The binder covers a mostly helical face of an Apea-like HEPN domain-containing protein, where a hydrophobic strip runs from a cluster of arginines to an acidic patch. It is a 63-residue minibinder that lays its second helix along this strip, with the first helix alongside. All structures and binding effects here are computed, not measured.

Target sequence: MSIDLTAANSLPPLSYKLFKIFARFEFALKMAGYAVMSKGKVEVAWDRFANSAPLGRSFFDHVRQLNICPTLLDAPPKADCIDNGQYGFQQHASPPESVQELFGAVRRVRNNLFHGGKYFDTDQRRDRLFVREAIAILLLAAEQHPEVNFFFEGRA

Starting binder: MSREEEIREILKAIARLLKRFEKEARNSAGGGGDREEAEDQEDEAFLDVLEALLKALRRERRS

A model of the two together, with the target as the first chain:
């Protein structure tokens, strides 16, 4: 007797690529010094990374000009929540207005996929767009940030 | 072709690709296996254009 994996396999096909890129990216951030100790755990310092000299506002503006991630910029993913004891999604997610909020939206894509939120969401077309665009933003950032790029590509 | 021209052509390609994706999504609403294959092809095309963009940006950064 085998377990039916049809529902489990319903995530966007590029989700696996996004997970690998995210894992490598967070390793690169920690190696490049974008990490803090918080209550005994190492956490990635995402806002410090986003506001670093190679990135910052100019990167946010660059991403907008490229128009490669229109879905994240116009209608970003909502965070999941518990409302009246029921699992669901928040009603609103504002378009990002800063580089920090852009990477916040990118992290929400990963979190919703990895922590089950996407199985609640029935808009599969939009989910594919989120995954594509999250990949693009991470790779654009890794290309533009020399120290992160060094560790991301593994060229000691 | 100049680096500026190359990037501009890549941006045009991105714009055309996104328009095509939107049009095909409207035309194939409710499709089965053919829709999934078409969307997989869209993913591949997006990644190809993204790779071209990244290469162009790397060349610009070096100069």
């Amino acid at each position: 007797m085998s377990i039916d994996l049809t529902a489990a396999n319903s995530l966007p096909p590029l989700s696996y690529k996004l997970f690998k890129i995210f894992a490598r990216f967070e390793f690169a951030l920690k190696m490049a010094g974008y990490a803090v100790m918080s209550k005994g755990k190492v956490e990635v310092a995402w806002d410090r990374f986003a506001n670093s000299a190679p990135l910052g506002r100019s990167f946010f503006d660059h991403v907008r000009q490229l128009n490669i991630c229109p879905t994240l910029l116009d209608a970003p993913p909502k965070a999941d929540c518990i409302d009246n004891g029921q699992y669901g999604f928040q009603q609103h997610a504002s378009p990002p207005e800063s580089v920090q909020e852009l990477f916040g939206a990118v992290r929400r894509v990963r979190n919703n996929l990895f922590h089950g939120g996407k199985y609640f969401d029935t808009d599969q077309r939009r989910d594919r767009l989120f995954v594509r665009e999250a990949i693009a933003i991470l790779l654009l950032a890794a290309e533009q940030h020399p120290e992160v790029n060094f560790f991301f590509e593994g060229r000691a | 072709m100049s680096r500026e021209e190359e990037i501009r052509e890549i941006l045009k390609a991105i714009a055309r690709l996104l328009k095509r994706f939107e049009k095909e999504a409207r035309n194939s609403a409710g499709g089965g296996g053919d829709r999934e294959e078409a969307e997989d092809q869209e993913d591949e095309a997006f990644l190809d254009v993204l790779e071209a963009l990244l290469k162009a940006l790397r060349r610009e950064r070096r100069s």

## Design 1: L11M+D40A

In the first helix, L11 rests on target L66; in the second, D40 forms a salt bridge with target R128. Replacing both is predicted to strengthen binding. M11 keeps the leucine contact, while A40 only grazes the arginine. That bridge may be dispensable because binder E39 and D43 also engage R128. This becomes the working design.

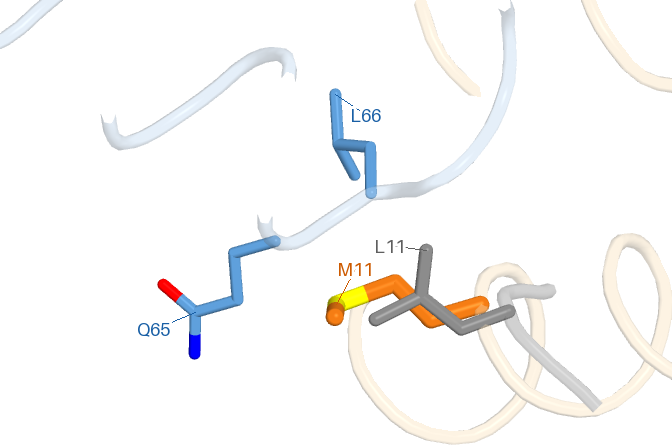
L11M beside target Q65 and L66, with the old side chain gray, the new one orange and target residues blue. Each close-up shows one of several predicted models, with close polar atoms joined by dashes; the text goes by what most predictions agree on, which may be fewer bonds.

## Design 2: M11Y+L54R

M11 touches target L66, and L54, late in the second helix, lies against target L139, L140 and E143. Predicted binding is much weaker. Y11 adds target I68, L140 and a hydrogen bond to Q144, while R54 trades L140 for salt bridges to target E143 and E153. These attractive contacts do not explain the loss.

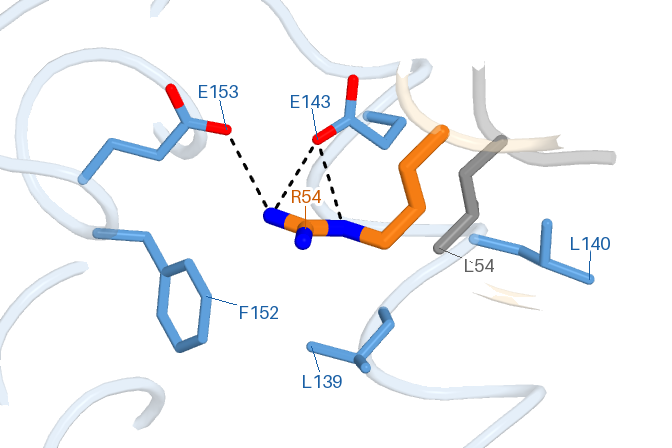
L54R among target L139, L140, E143 and E153.

## Design 3: E9M+A25R+L54R

E9 has no stable partner, A25 touches target R125, and L54 covers target L139, L140 and E143. Predicted affinity falls. R54 again reaches the acidic patch, but R25 puts a positive charge beside R125, and binder L18 and F46 lose target P70 and I68, respectively. Repulsion may contribute.

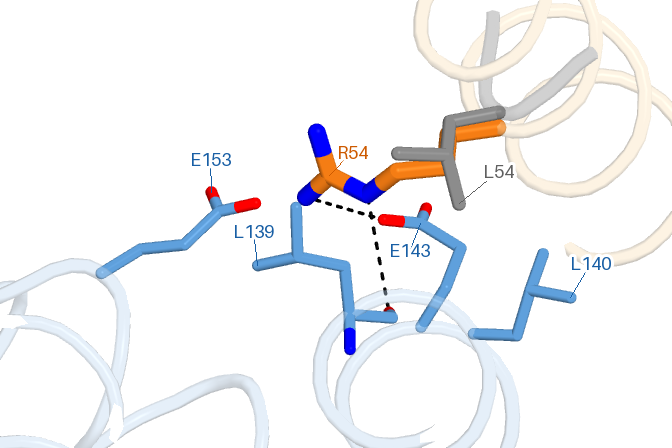
L54R with target L139, L140, E143 and E153.

## Design 4: E42V+L54R

E42 pairs with target R125 and R132, while L54 sits at the strip's opposite end. The predicted effect is strongly negative, and the binder cannot be placed reliably. Valine cannot form the glutamate's salt bridges, a plausible cause, though neither mutation is isolated.

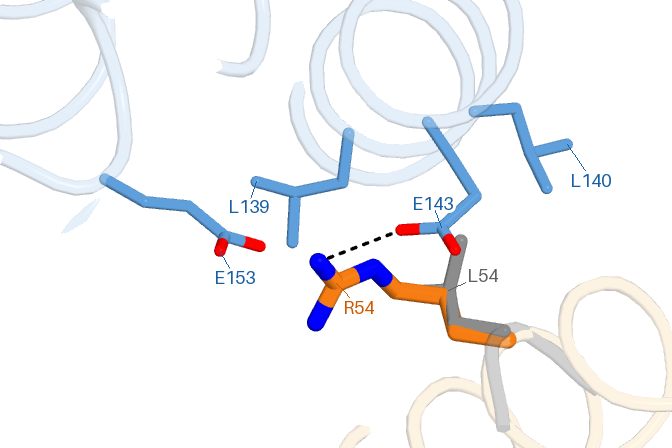
L54R near target L139, L140, E143 and E153.

## Design 5: F21T+E39T+D43E

F21 leans on target R132, E39 pairs with target R128, and D43 bridges both arginines while touching target L14. This variant is predicted to bind far worse. No dependable pose emerges. Removing a ring and a charge while lengthening an acid probably spoils the fit around the arginines.

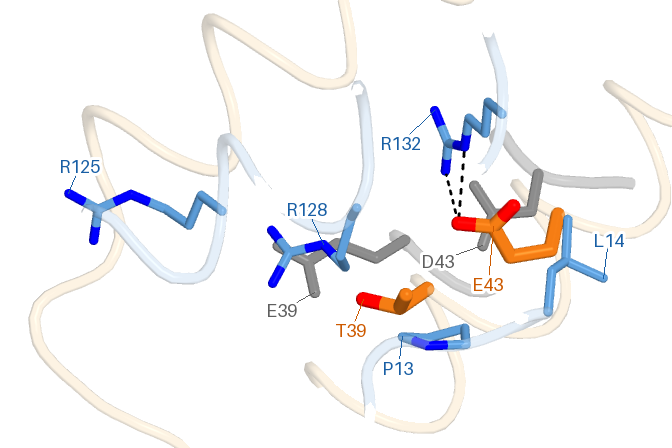
D43E and E39T with target L14, R125, R128 and R132.

## Design 6: M11R+L54R+L57M

M11 meets target L66, L54 covers target L139, L140 and E143, and L57 skims target H62, L140 and E143. The combination is predicted to weaken binding. R11 retains L66, R54 makes its salt bridges, and M57 meets target E143 and Q144, but binder L18 leaves target P70. Placing a charge against L66 may be costly.

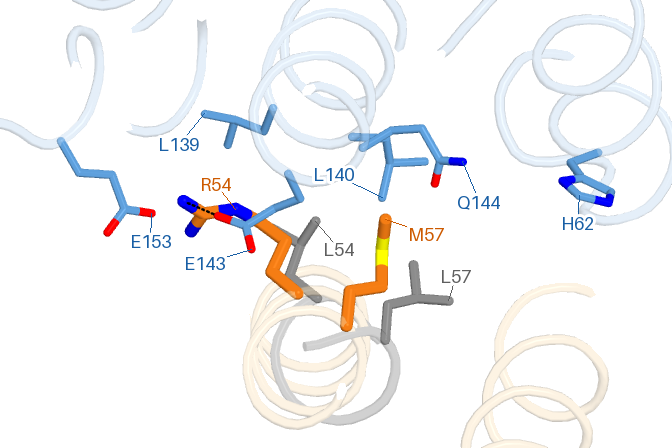
L54R and L57M near target L139, E143, Q144 and E153.

## Design 7: F46Y+L50F+R58E

At the centre, F46 nestles among target I68, R132 and A136, and L50 also touches A136. Farther along, R58 pairs with target E143 and E153. Predicted affinity falls sharply, leaving no trustworthy pose. The larger side chains may crowd the centre, and E58 would face like charges.

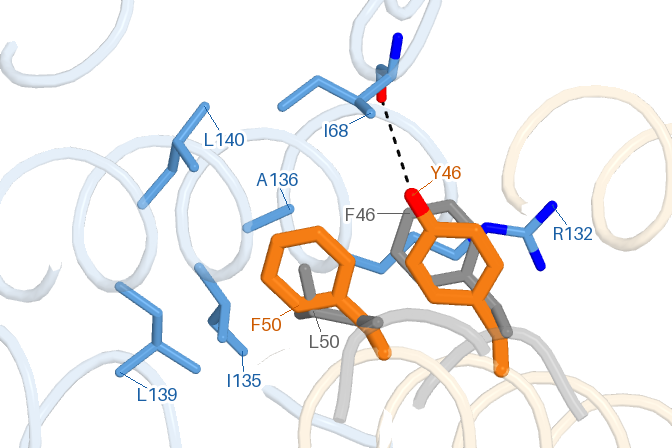
F46Y and L50F around target I68, R132, A136 and L139.

## Design 8: R35Q+E39D+E42K

R35 makes no lasting contact, E39 holds target R128, and E42 bridges target R125 and R132. Predicted binding is far weaker, and the binder shifts. D39 keeps its salt bridge but loses a backbone hydrogen bond, while K42 finds no steady partner. Reversing a charge beside the arginines is the likeliest problem.

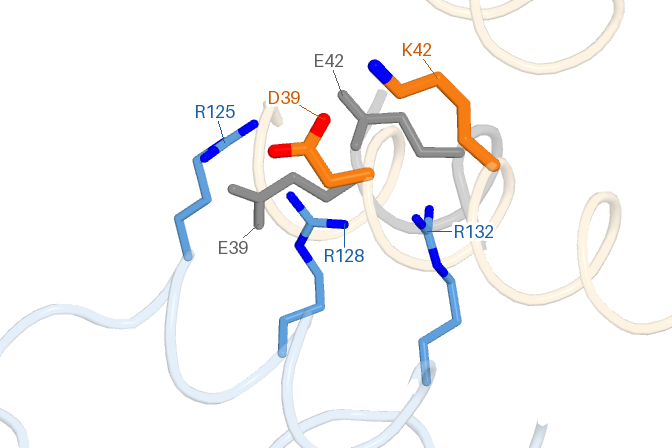
E39D and E42K with target R125, R128 and R132.

## Design 9: L18F+F46W+L53Q

L18 touches target P70, F46 sits among target I68, R132 and A136, and L53 contacts target L66 and L140. These mutations are predicted to weaken binding greatly. With no reliable pose, the cause is uncertain: tryptophan may be too bulky, and glutamine too polar for its leucine neighbours.

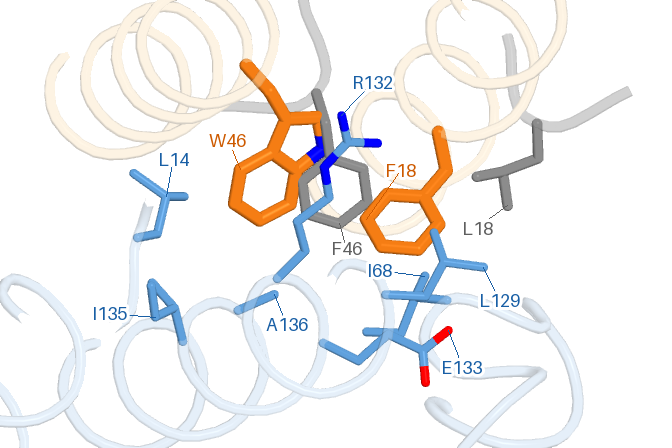
F46W and L18F near target I68, R132 and A136.

## Design 10: L18F+E39R+L54S

L18 rests on target P70, E39 pairs with target R128, and L54 lies over target L139, L140 and E143. The predicted effect is again strongly negative, with no convincing placement. R39 would confront an arginine, and serine probably leaves the end of the strip poorly covered.

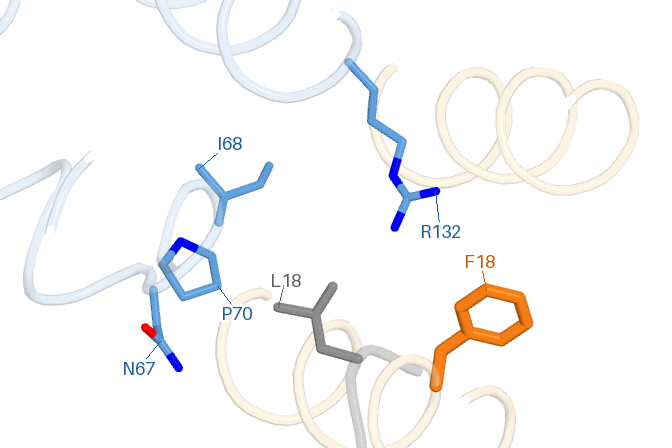
L18F, with the variant laid onto the earlier design's pose, near target N67, I68, P70 and R132.

## Design 11: M11Y+L50V

M11 contacts target L66, and L50 contacts target A136. The pair is predicted to bind worse. Both replacements keep those partners, but binder L18 loses target P70 and binder E42 loses its bridge to target R132, suggesting an indirect cost. The working design still carries only L11M+D40A.

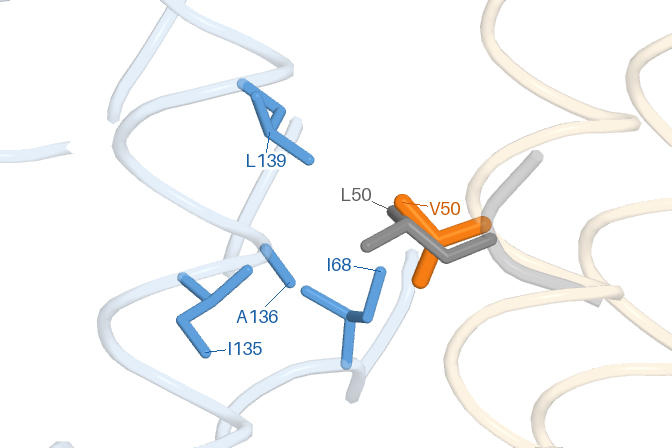
L50V beside target I68, I135, A136 and L139.

## Design 12: L18Q+L57M

L18 lies against target P70, while L57 only brushes target H62, L140 and E143. Predicted affinity rises. Q18 keeps P70 and hydrogen-bonds to the backbone of target N67, and M57 settles onto L140 and E143. An amide suits an available backbone group, and flexible methionine can reach farther than leucine, so either could help. Both join the working design.

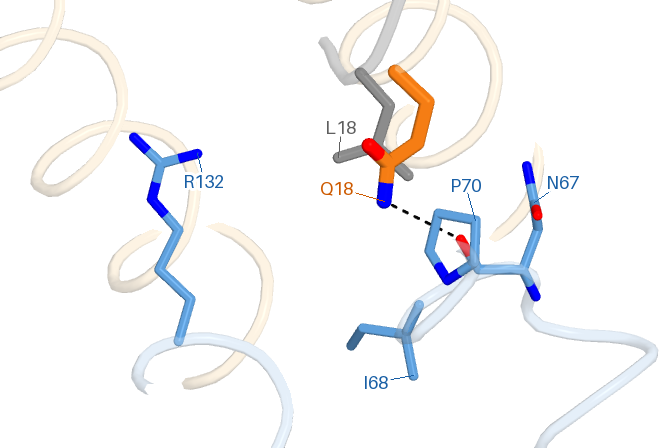
L18Q beside target N67, I68, P70 and R132.

## Design 13: E24A+L50V+L54R

E24 has no stable target contact, L50 touches target A136, and L54 covers target L139, L140 and E143. Predicted binding is stronger, and all three mutations are kept.

V50 now touches both A136 and L139. R54 lies along L139 and bridges target E143 and E153, a natural role for a long side chain with a charged tip. Binder F21 and E42 close against target R132, although M11 loses its leucine contact and Q18 its hydrogen bond. L50V and L54R each appeared in losing combinations, so their value may depend on each other or on the surrounding mutations.

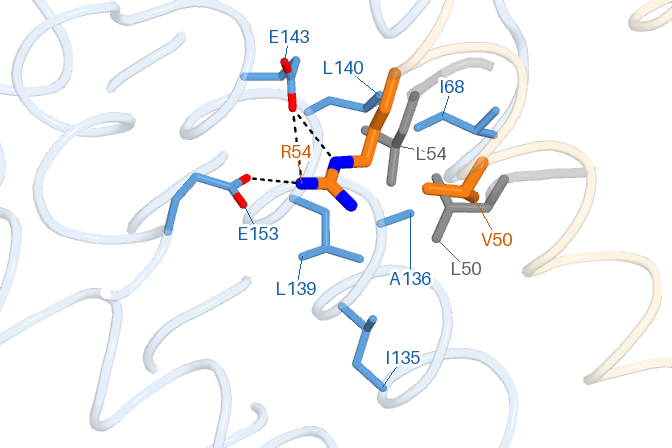
L54R and L50V with target A136, L139, E143 and E153.

## Design 14: E9M+A25R+E39A

Neither E9 nor A25 now has a steady partner, while E39 pairs with target R128. Predicted binding is essentially unchanged, so the working design stays. R25 just brushes target R125, and A39 scarcely reaches R128. Binder E36 picks up a salt bridge to R128, which may compensate.

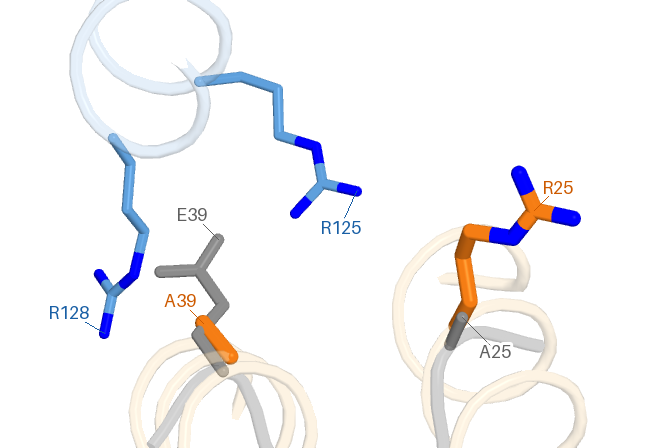
E39A and A25R near target R125 and R128.

## Design 15: F46M+M57S

F46 fits against target I68, R132 and A136, and M57 against target L140 and E143. Predicted affinity falls steeply, and the binder moves. M46 no longer reaches A136, S57 makes only glancing contact, and binder L47 leaves target L14. Lost hydrophobic bulk at either site could be responsible.

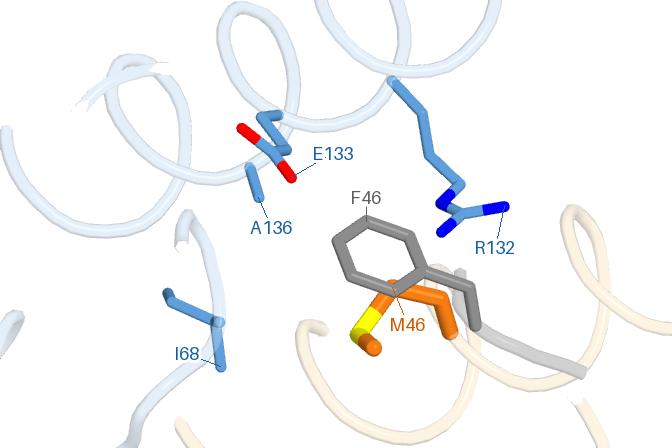
F46M among target I68, R132, E133 and A136.

## Design 16: E39L+D43N+V50A

E39 pairs with target R128, D43 with target R128 and R132, and V50 touches target A136 and L139. This design is predicted to bind much worse and has no dependable pose. Since losing E39 was tolerated in design 14, neutralizing D43 or shrinking V50 seems more suspect.

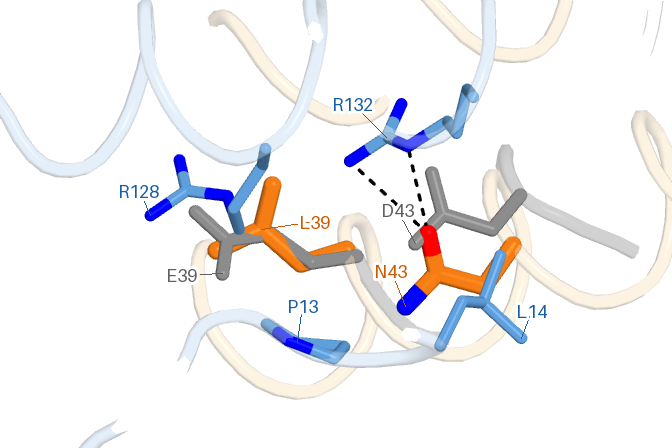
D43N and E39L near target P13, L14, R128 and R132.

## Design 17: E42D+D43N

E42 bridges target R125, R128 and R132, and D43 shares the latter two. The predicted effect is large and negative. The binder repositions, with D42 touching target K17 and N43 hydrogen-bonding to it. Shortening one acid and neutralizing its neighbour apparently releases the arginine cluster.

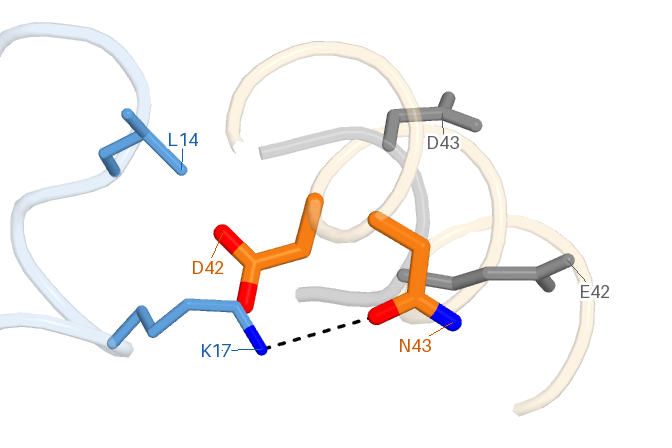
E42D and D43N, with the old binder laid onto the new pose, beside target L14 and K17.

## Design 18: F21Y+D43Q

F21 leans on target R132, while D43 touches target L14 and bridges target R128 and R132. Predicted binding is weaker. Y21 hydrogen-bonds to R132, but Q43 keeps only L14. The new hydrogen bond probably cannot repay the lost salt bridges.

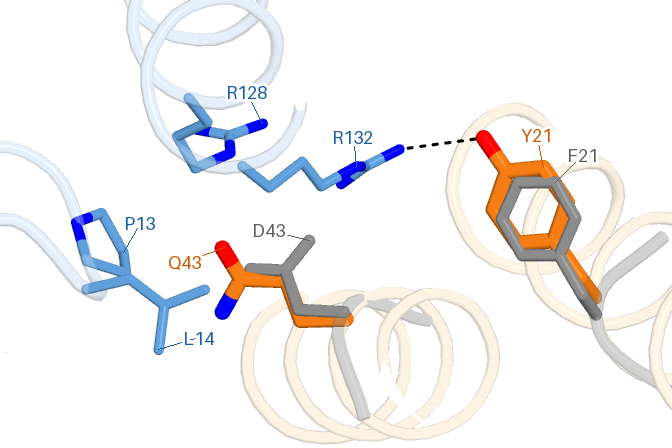
D43Q and F21Y with target P13, L14, R128 and R132.

## Design 19: F46I+L53A

F46 contacts target I68, R132 and A136, and L53 rests on target L66. Together the mutations are predicted to weaken binding severely, and no reliable complex emerges. Both remove nonpolar surface, probably leaving the strip underfilled.

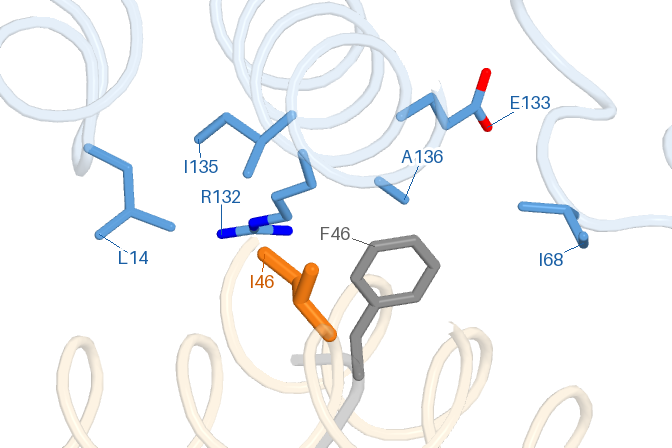
F46I among target L14, I68, R132 and A136.

## What the predictions favor

The best is design 13, which carries L11M+L18Q+E24A+D40A+L50V+L54R+L57M and is predicted to bind far better than the start.

Final binder: MSREEEIREIMKAIARLQKRFEKAARNSAGGGGDREEAEAQEDEAFLDVVEALRKAMRRERRS

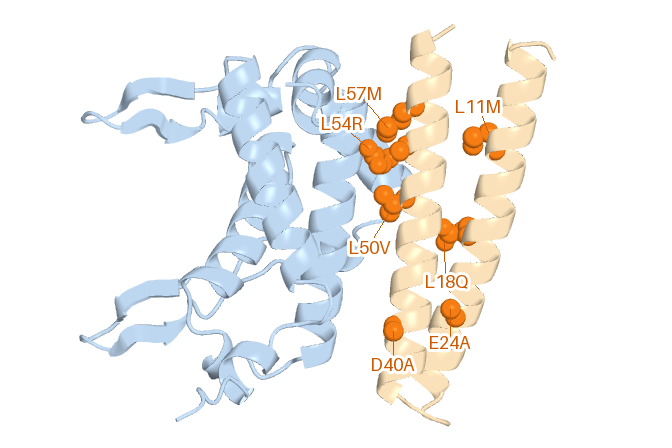
The final complex, with the target pale blue, the binder pale orange and side chains that differ from the start as orange spheres.

The predictions favor a second helix that is acidic at one end, hydrophobic in the middle and basic at the other, although grouped mutations make each single-position preference an inference. Against target R125, R128 and R132, they favor binder E42 and D43, supported by F21. Every design altering either acid fares worse, even with conservative replacements, whereas E39 appears more negotiable.

Along the strip, they favor phenylalanine at binder position 46, leucines at 47 and 53, and a moderate aliphatic side chain, valine or leucine, at 50. Near target E143 and E153, binder R54, R58 and R61 supply complementary charge, while M57 covers target L140, though R54 features in a predicted gain only alongside E24A+L50V. The changes to avoid are positive charge at binder position 39 or 42, a neutral residue at 43, tyrosine or arginine at 11, replacing F46, and small or uncharged polar side chains at 53, 54 and 57.